Biochemist: The target is a LexA family protein from Lactiplantibacillus: MKAKRNHEMRDTIFRAWYEYYQASGIGPSYKELMVLTEIGSTSTIHRYINMLAEAGLIRYQPGKPRTVTMTTAGREYLEGMVIHD
The starting antibody Fv, numbered sequentially along each chain, is: VH: DVQLQESGPSLVKPSQTLSLTCSVTGDSITYIFWSWIRKFPGNRLEYMGFVTLLGKAYYNPSLKSRISITRDTSKNQYYLDLNSVTTEDTATYYCANANLRYWGQGTLVTVSA VL: DIVLTQSPATLSVTPGNSVSLSCRASQSIYSFLHWYQQKSHESPRLLIKYASTLESGIPSRFSGSGSGTDFTLSINSVETEDFGMYFCQQNQDDIYTFGGGTKLEIK

The two are predicted to dock like this:
Amino acid sequence: MKAKRNHEMRDTIFRAWYEYYQASGIGPSYKELMVLTEIGSTSTIHRYINMLAEAGLIRYQPGKPRTVTMTTAGREYLEGMVIHD
Amino acid sequence: DVQLQESGPSLVKPSQTLSLTCSVTGDSITYIFWSWIRKFPGNRLEYMGFVTLLGKAYYNPSLKSRISITRDTSKNQYYLDLNSVTTEDTATYYCANANLRYWGQGTLVTVSA
Amino acid sequence: DIVLTQSPATLSVTPGNSVSLSCRASQSIYSFLHWYQQKSHESPRLLIKYASTLESGIPSRFSGSGSGTDFTLSINSVETEDFGMYFCQQNQDDIYTFGGGTKLEIK
């Protein structure tokens, strides 16, 4: 039920983060991610960023959204999403 | 909640392959990466490697070409194969999720002639 | 490889007293340092994530501090259930490493 929907939103946020990073050279703030994904609160964005970290796809320093970086697994996963679908 | 359970033989002879299974319940193994860790006698922990969301594996260089981590998404299981074992591979083996929050109960594998 | 050095190897304490355990990294790992407890015949249990964030369900007498290379786990008013092994772990690299552990035992 919620696990499938949460993983889809997690991945939507990850793709939005990646596209912003590629265009600008820095990662978006949580507020910028709200705009990009049309999610209504920064607390929801932070929850999904934490889910990405728990999945092993990113690293970040808590409270510092622009410190998000991809792990090797995260880069592979994002590239797989672009290429295979 | 996510639960993990290791299974496999508890005794392996030197030069053979140690093979373990991790069975995962409570979530799909395709959503995050999954780890193998071992604890030697004397309480030293070693991270052995992981298998990613897409099925690619990455290994601790200390294990070089001896290790293989694979998965079967239809069974929601992932696997450890460690080749050419010696008595120094005697350890308790754990499976765990990506951020090491959920661990299996651990299985002791003794390598002895 | 990022080497994590824990000290002391063994720490003896009377229940009710407070203690601090040290973990030092061979290079900066920012705040990518996590603390685990492991009791005999049990799996490791996550206590503190990202140097200072208490894991859900862990008693507030546990706290973590530090960044960069020097990290501390503190236990206020040690209880008898707190005795066991404590490990630090880094995830700055994709291949994690652990400290050698600190054994907390009754004095």

Structural biologist: All structures and binding effects here are computational predictions, with no experimental measurements behind them.

Biochemist: Writing H: and L: for the binder's heavy and light chains, and leaving target residues unprefixed, does H:Y58->W leave affinity intact?

Structural biologist: No, predicted affinity drops. H:Y58, in CDR-H2, rests against the target's T72. With tryptophan there is no reliable model of the complex, so I can only infer that the larger ring fits poorly beside that helix.

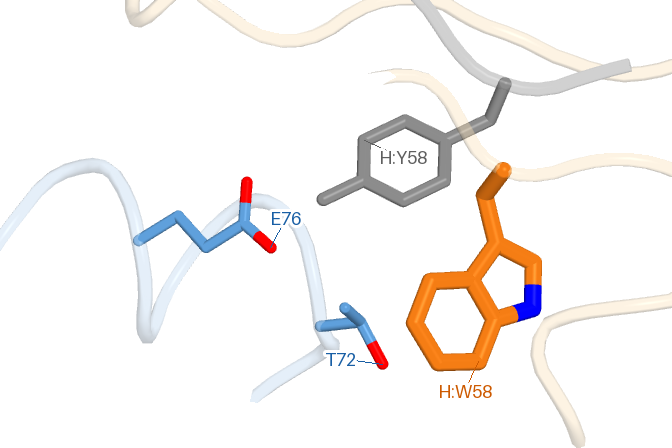
H:Y58->W is shown near T72 and E76, with the old side chain gray, the new one orange and target residues blue. The close-ups each come from a single predicted structure, whose polar contacts are dashed; the description keeps to bonds found in a majority of the models.

Biochemist: Is the H:L54->P + L:Y50->E variant a stronger binder?

Structural biologist: No, it's predicted to be far weaker. H:L54 in CDR-H2 lies against E76 and Y77, and L:Y50 in CDR-L2 against P62. The variant's placement is uncertain. Proline could distort its loop, and glutamate is a poor substitute for an aromatic ring against P62, but I can't separate their effects.

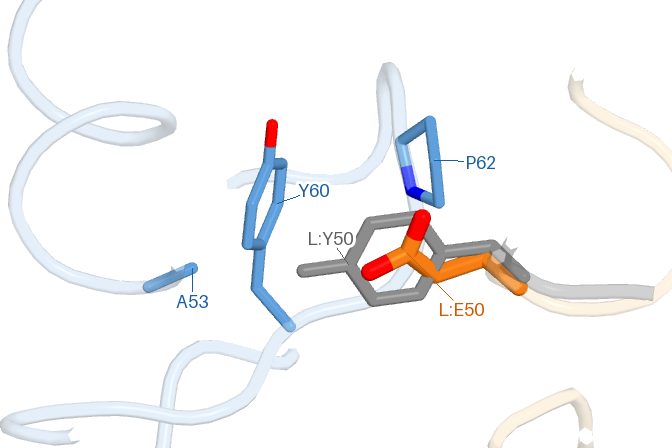
L:Y50->E is shown with target residues A53, Y60 and P62.

Biochemist: Will L:T53->R + L:D93->T let the binder engage the target more strongly?

Structural biologist: Yes, more strongly in the prediction, so this becomes the baseline. L:T53 in CDR-L2 has no consistent contact, whereas the longer arginine reaches P62 and lies against it. In CDR-L3, L:93 only grazes R59 as either residue. The added packing is a plausible explanation, though neither mutation is tested alone.

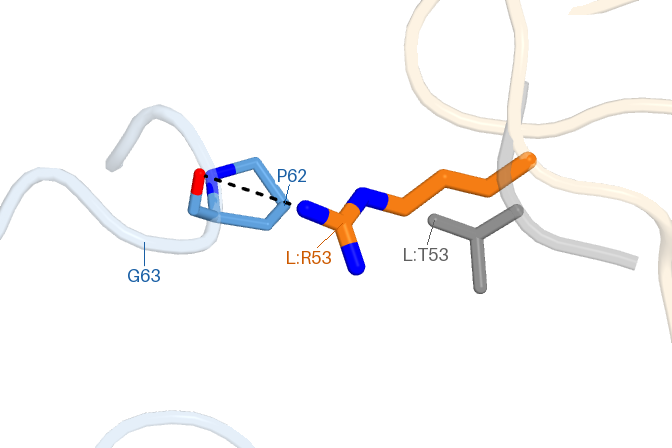
L:T53->R is shown with target residues P62 and G63.

Biochemist: Does the H:T52->Y variant bind more tightly than that new baseline?

Structural biologist: No, it's expected to bind much less tightly. H:T52 in CDR-H2 sits against A73 and E76 and hydrogen bonds to E76. No dependable pose emerges with tyrosine. It also has a hydroxyl, but at the end of a large ring that probably can't fit so close to the helix.

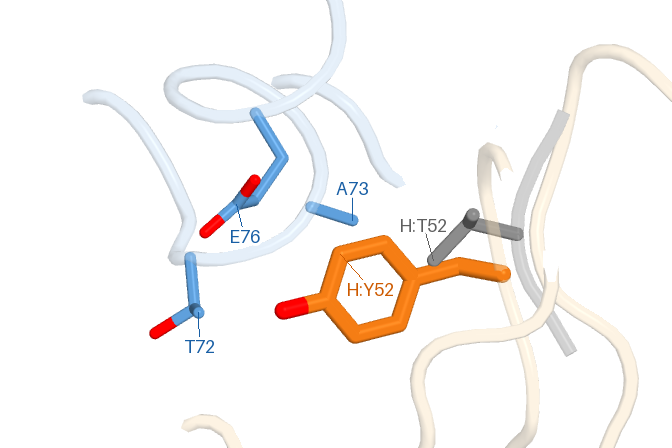
H:T52->Y is shown with target residues T72, A73 and E76.

Biochemist: How would H:L53->P + L:S31->T change engagement with the target?

Structural biologist: It strengthens predicted engagement, and both mutations carry forward. H:L53 touches L57 and Y77, while proline keeps only Y77. In CDR-L1, L:31 brushes Q61 before and after. These contacts don't explain the gain. Proline might stiffen CDR-H2 in a useful shape, but either mutation could be responsible.

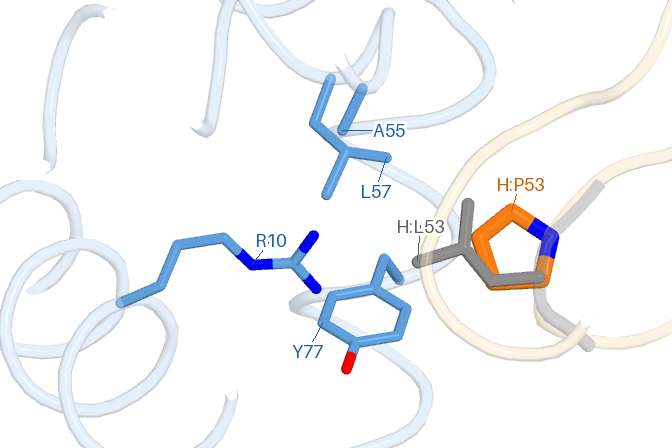
H:L53->P is shown with target residues R10, A55, L57 and Y77.

Biochemist: Does affinity survive H:D27->H + H:L54->H intact?

Structural biologist: No, computed affinity falls. H:D27 in CDR-H1 hydrogen bonds to the target's H7, which histidine hardly reaches. H:L54 now touches just E76; histidine there adds Y77, G80 and a hydrogen bond to the Y77 backbone. However, H:Y58 loses a hydrogen bond it makes to E76 in the baseline. The losses may outweigh the additions, and the baseline stays.

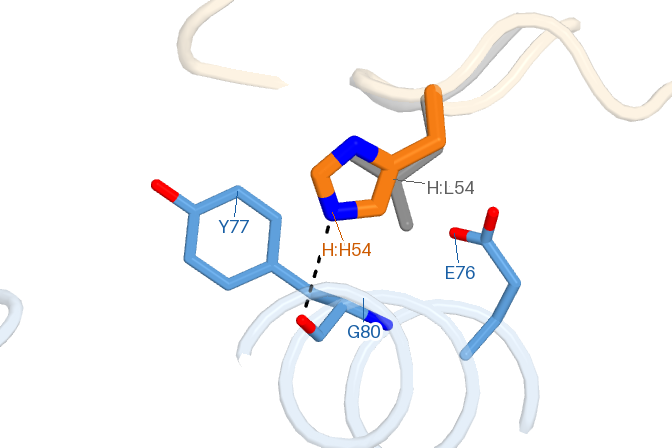
H:L54->H is shown with target residues E76, Y77 and G80.

Biochemist: Does H:I32->L + L:N91->Y make a stronger binder?

Structural biologist: No, a much weaker one by prediction. H:I32 in CDR-H1 nestles against A55, and L:N91 in CDR-L3 uses its backbone to hydrogen bond to R59. The variant can't be positioned with confidence. Leucine's different branching or tyrosine's bulk could disturb these loops, and I can't say which matters.

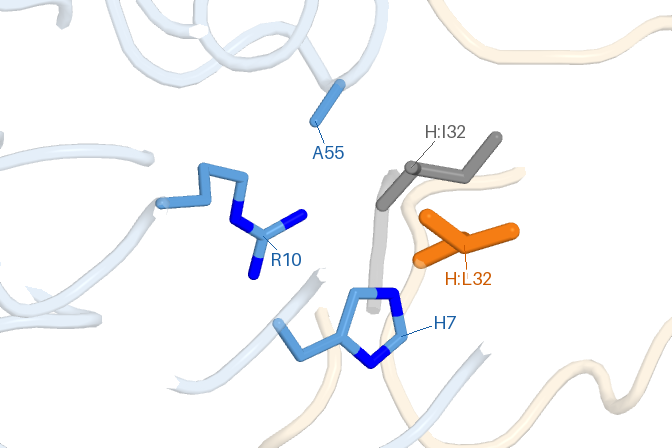
H:I32->L is shown with target residues H7, R10 and A55.

Biochemist: Will the binder engage more strongly with H:F33->L + H:F50->W?

Structural biologist: No, about as strongly in the model, so the baseline is unchanged. In CDR-H1, leucine keeps the backbone-to-backbone hydrogen bond that H:F33 makes with A55, along with its packing against G56 and A73. In CDR-H2, H:50 only skims A73 with either ring. Similar contacts fit the similar outcome, although opposing effects could also cancel.

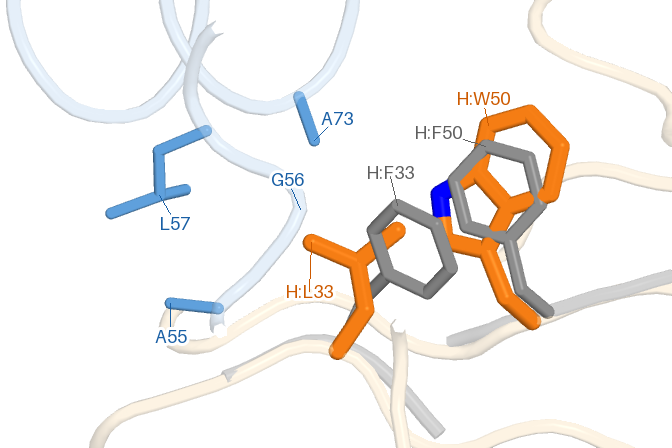
H:F33->L + H:F50->W is shown with target residues A55, G56, L57 and A73.

Biochemist: Does the H:Y31->K variant bind the target more tightly than the baseline does?

Structural biologist: No, less tightly, according to the prediction. H:Y31 in CDR-H1 leans on the target's H7 and hydrogen bonds to R10 through its backbone. Lysine preserves that bond but loses the packing, and the bond from H:D27 to H7 goes too. The ring seems to help hold this loop against the helix.

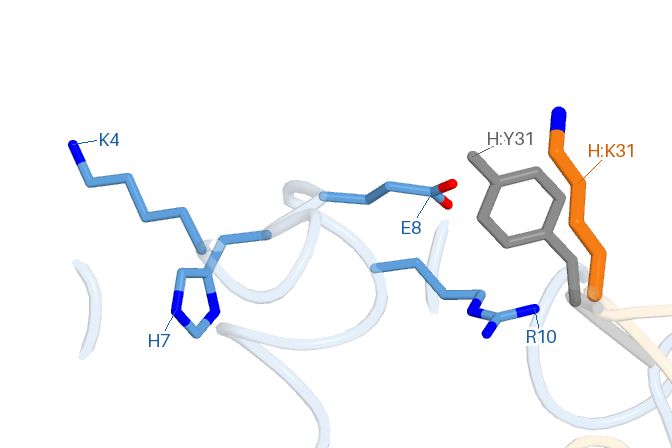
H:Y31->K is shown with target residues K4, H7, E8 and R10.

Biochemist: How would H:N99->D change the binder's engagement?

Structural biologist: It strengthens modelled engagement and gives us a new baseline. H:99 in CDR-H3 lies against E54 either way, and aspartate brings a negative charge close to that glutamate, which would normally be unfavorable. But H:R101 now forms a salt bridge with E54, and L:T31 gains a hydrogen bond to Q61. Perhaps the aspartate helps position the arginine, and the new bonds outweigh the repulsion.

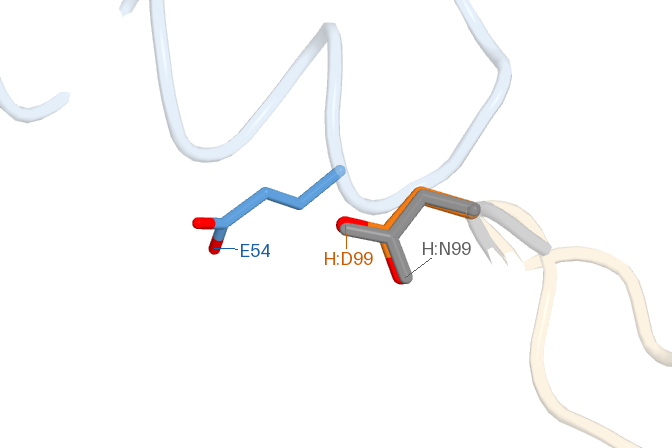
H:N99->D is shown with target residue E54.

Biochemist: Does H:T52->V + L:T31->L leave affinity intact?

Structural biologist: No, it's predicted to decline. Valine is threonine's size but lacks the hydroxyl, so H:52 keeps A73 and loses its packing and hydrogen bond with E76. Leucine at L:31 trades the Q61 hydrogen bond for packing. H:L54 and H:K56 also stop packing against E76, although H:K56 gains a salt bridge to it and L:Y30 settles against Q61. The two lost hydroxyls are likely culprits, in unknown proportions.

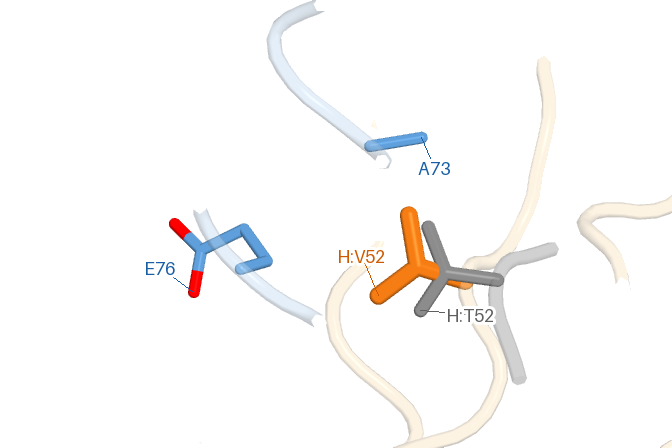
H:T52->V is shown with target residues A73 and E76.

Biochemist: Is the L:Y30->L variant a stronger binder?

Structural biologist: No, it's expected to bind about as well, and we keep the tyrosine. L:Y30 in CDR-L1 only grazes Q61, while leucine makes fuller contact. A hydrophobic side chain probably gains little from touching a polar glutamine.

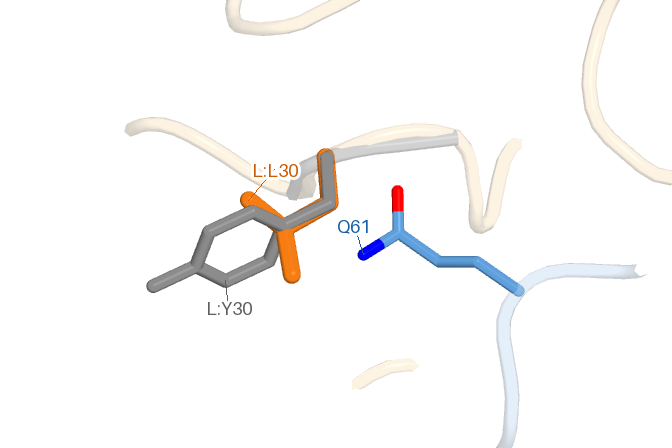
L:Y30->L is shown with target residue Q61.

Biochemist: Will H:F33->L on its own let the binder engage more strongly?

Structural biologist: Yes, the prediction is stronger, and this becomes the baseline. Leucine retains the A55 backbone bond and G56 packing but gives up A73, while H:P53 gains contact with L57. The smaller side chain may let neighboring loops settle closer. Its earlier pairing with H:F50->W is neutral, so either tryptophan offsets the benefit or the benefit depends on H:N99->D, which that variant lacks.

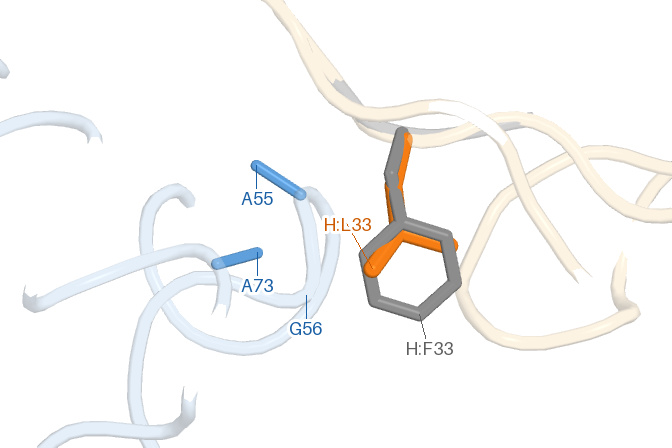
H:F33->L is shown with target residues A55, G56 and A73.

Biochemist: Does the L:I29->V variant bind more tightly than the baseline?

Structural biologist: No, about as tightly in the calculation, so it isn't adopted. Neither residue at this CDR-L1 position makes lasting contact with the target, and the loop apparently tolerates a side chain one carbon smaller.

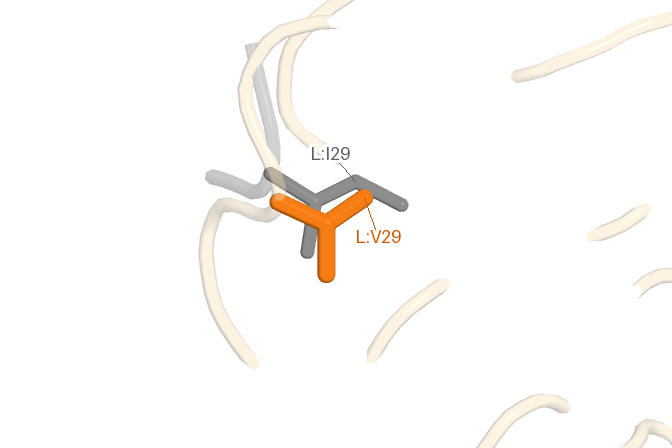
L:I29->V is shown, with no target residue close enough to be drawn.

Biochemist: How would L:Y30->L + L:N91->S change engagement?

Structural biologist: It leaves predicted engagement about the same, and the baseline stands. Leucine again turns a glancing contact with Q61 into packing. Serine keeps the hydrogen bond from L:91 to R59, which makes sense because that bond uses the binder's backbone and doesn't need the asparagine amide.

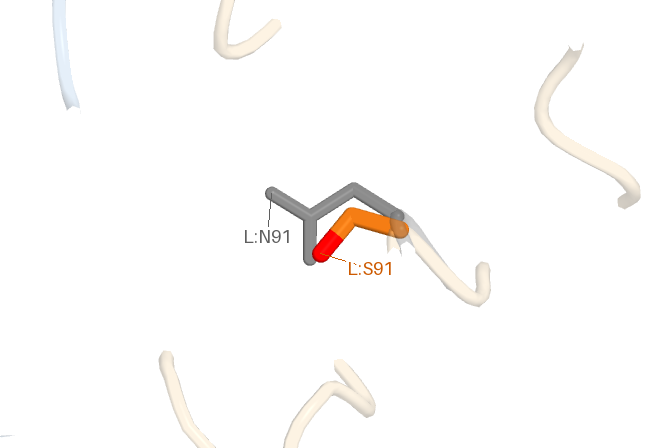
L:N91->S is shown, with no target residue near enough to be drawn.

Biochemist: Which design is best overall?

Structural biologist: The one carrying H:F33->L + H:L53->P + H:N99->D + L:S31->T + L:T53->R + L:D93->T. It's predicted to bind far better than the starting design, with a confidently modelled interface. Its sequence is: VH: DVQLQESGPSLVKPSQTLSLTCSVTGDSITYILWSWIRKFPGNRLEYMGFVTPLGKAYYNPSLKSRISITRDTSKNQYYLDLNSVTTEDTATYYCANADLRYWGQGTLVTVSA VL: DIVLTQSPATLSVTPGNSVSLSCRASQSIYTFLHWYQQKSHESPRLLIKYASRLESGIPSRFSGSGSGTDFTLSINSVETEDFGMYFCQQNQTDIYTFGGGTKLEIK

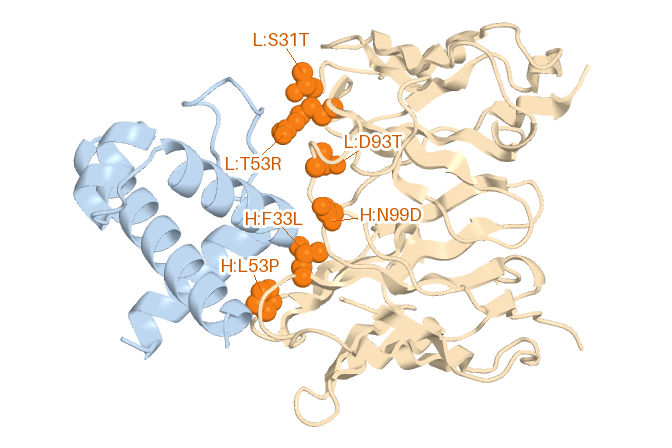
The whole final complex is shown with the target pale blue, the binder pale orange and side chains that differ from the start as orange spheres.

Biochemist: So what does this target want from a binder?

Structural biologist: On the heavy chain, the predictions favor an aromatic H:Y31 and a hydrogen-bonding H:D27 against the target's H7. Around A55 and G56, they favor aliphatic H:I32 and H:L33, with H:33 supplying a backbone bond. E76 is best met by a small hydroxyl-bearing H:T52, supported by H:Y58, while H:P53 covers L57 and Y77. At E54, they favor H:D99 alongside the positive H:R101.

On the light chain, the favored design holds R59 with a salt bridge from L:D94 and backbone bonds from L:91 and L:92. It lays aromatic L:F32 along R59 to Q61, offers Q61 a hydroxyl from L:T31, and packs L:Y50 and L:R53 against P62.

The predictions argue against larger rings at H:52 and H:58, lysine at H:31, and removing the H:52 and L:31 hydroxyls together. Also avoid H:L54->P + L:Y50->E, H:D27->H + H:L54->H and H:I32->L + L:N91->Y, though individual blame is unresolved. The substitutions at L:29 and L:30 make little predicted difference, and extra contacts alone are no guarantee of improvement.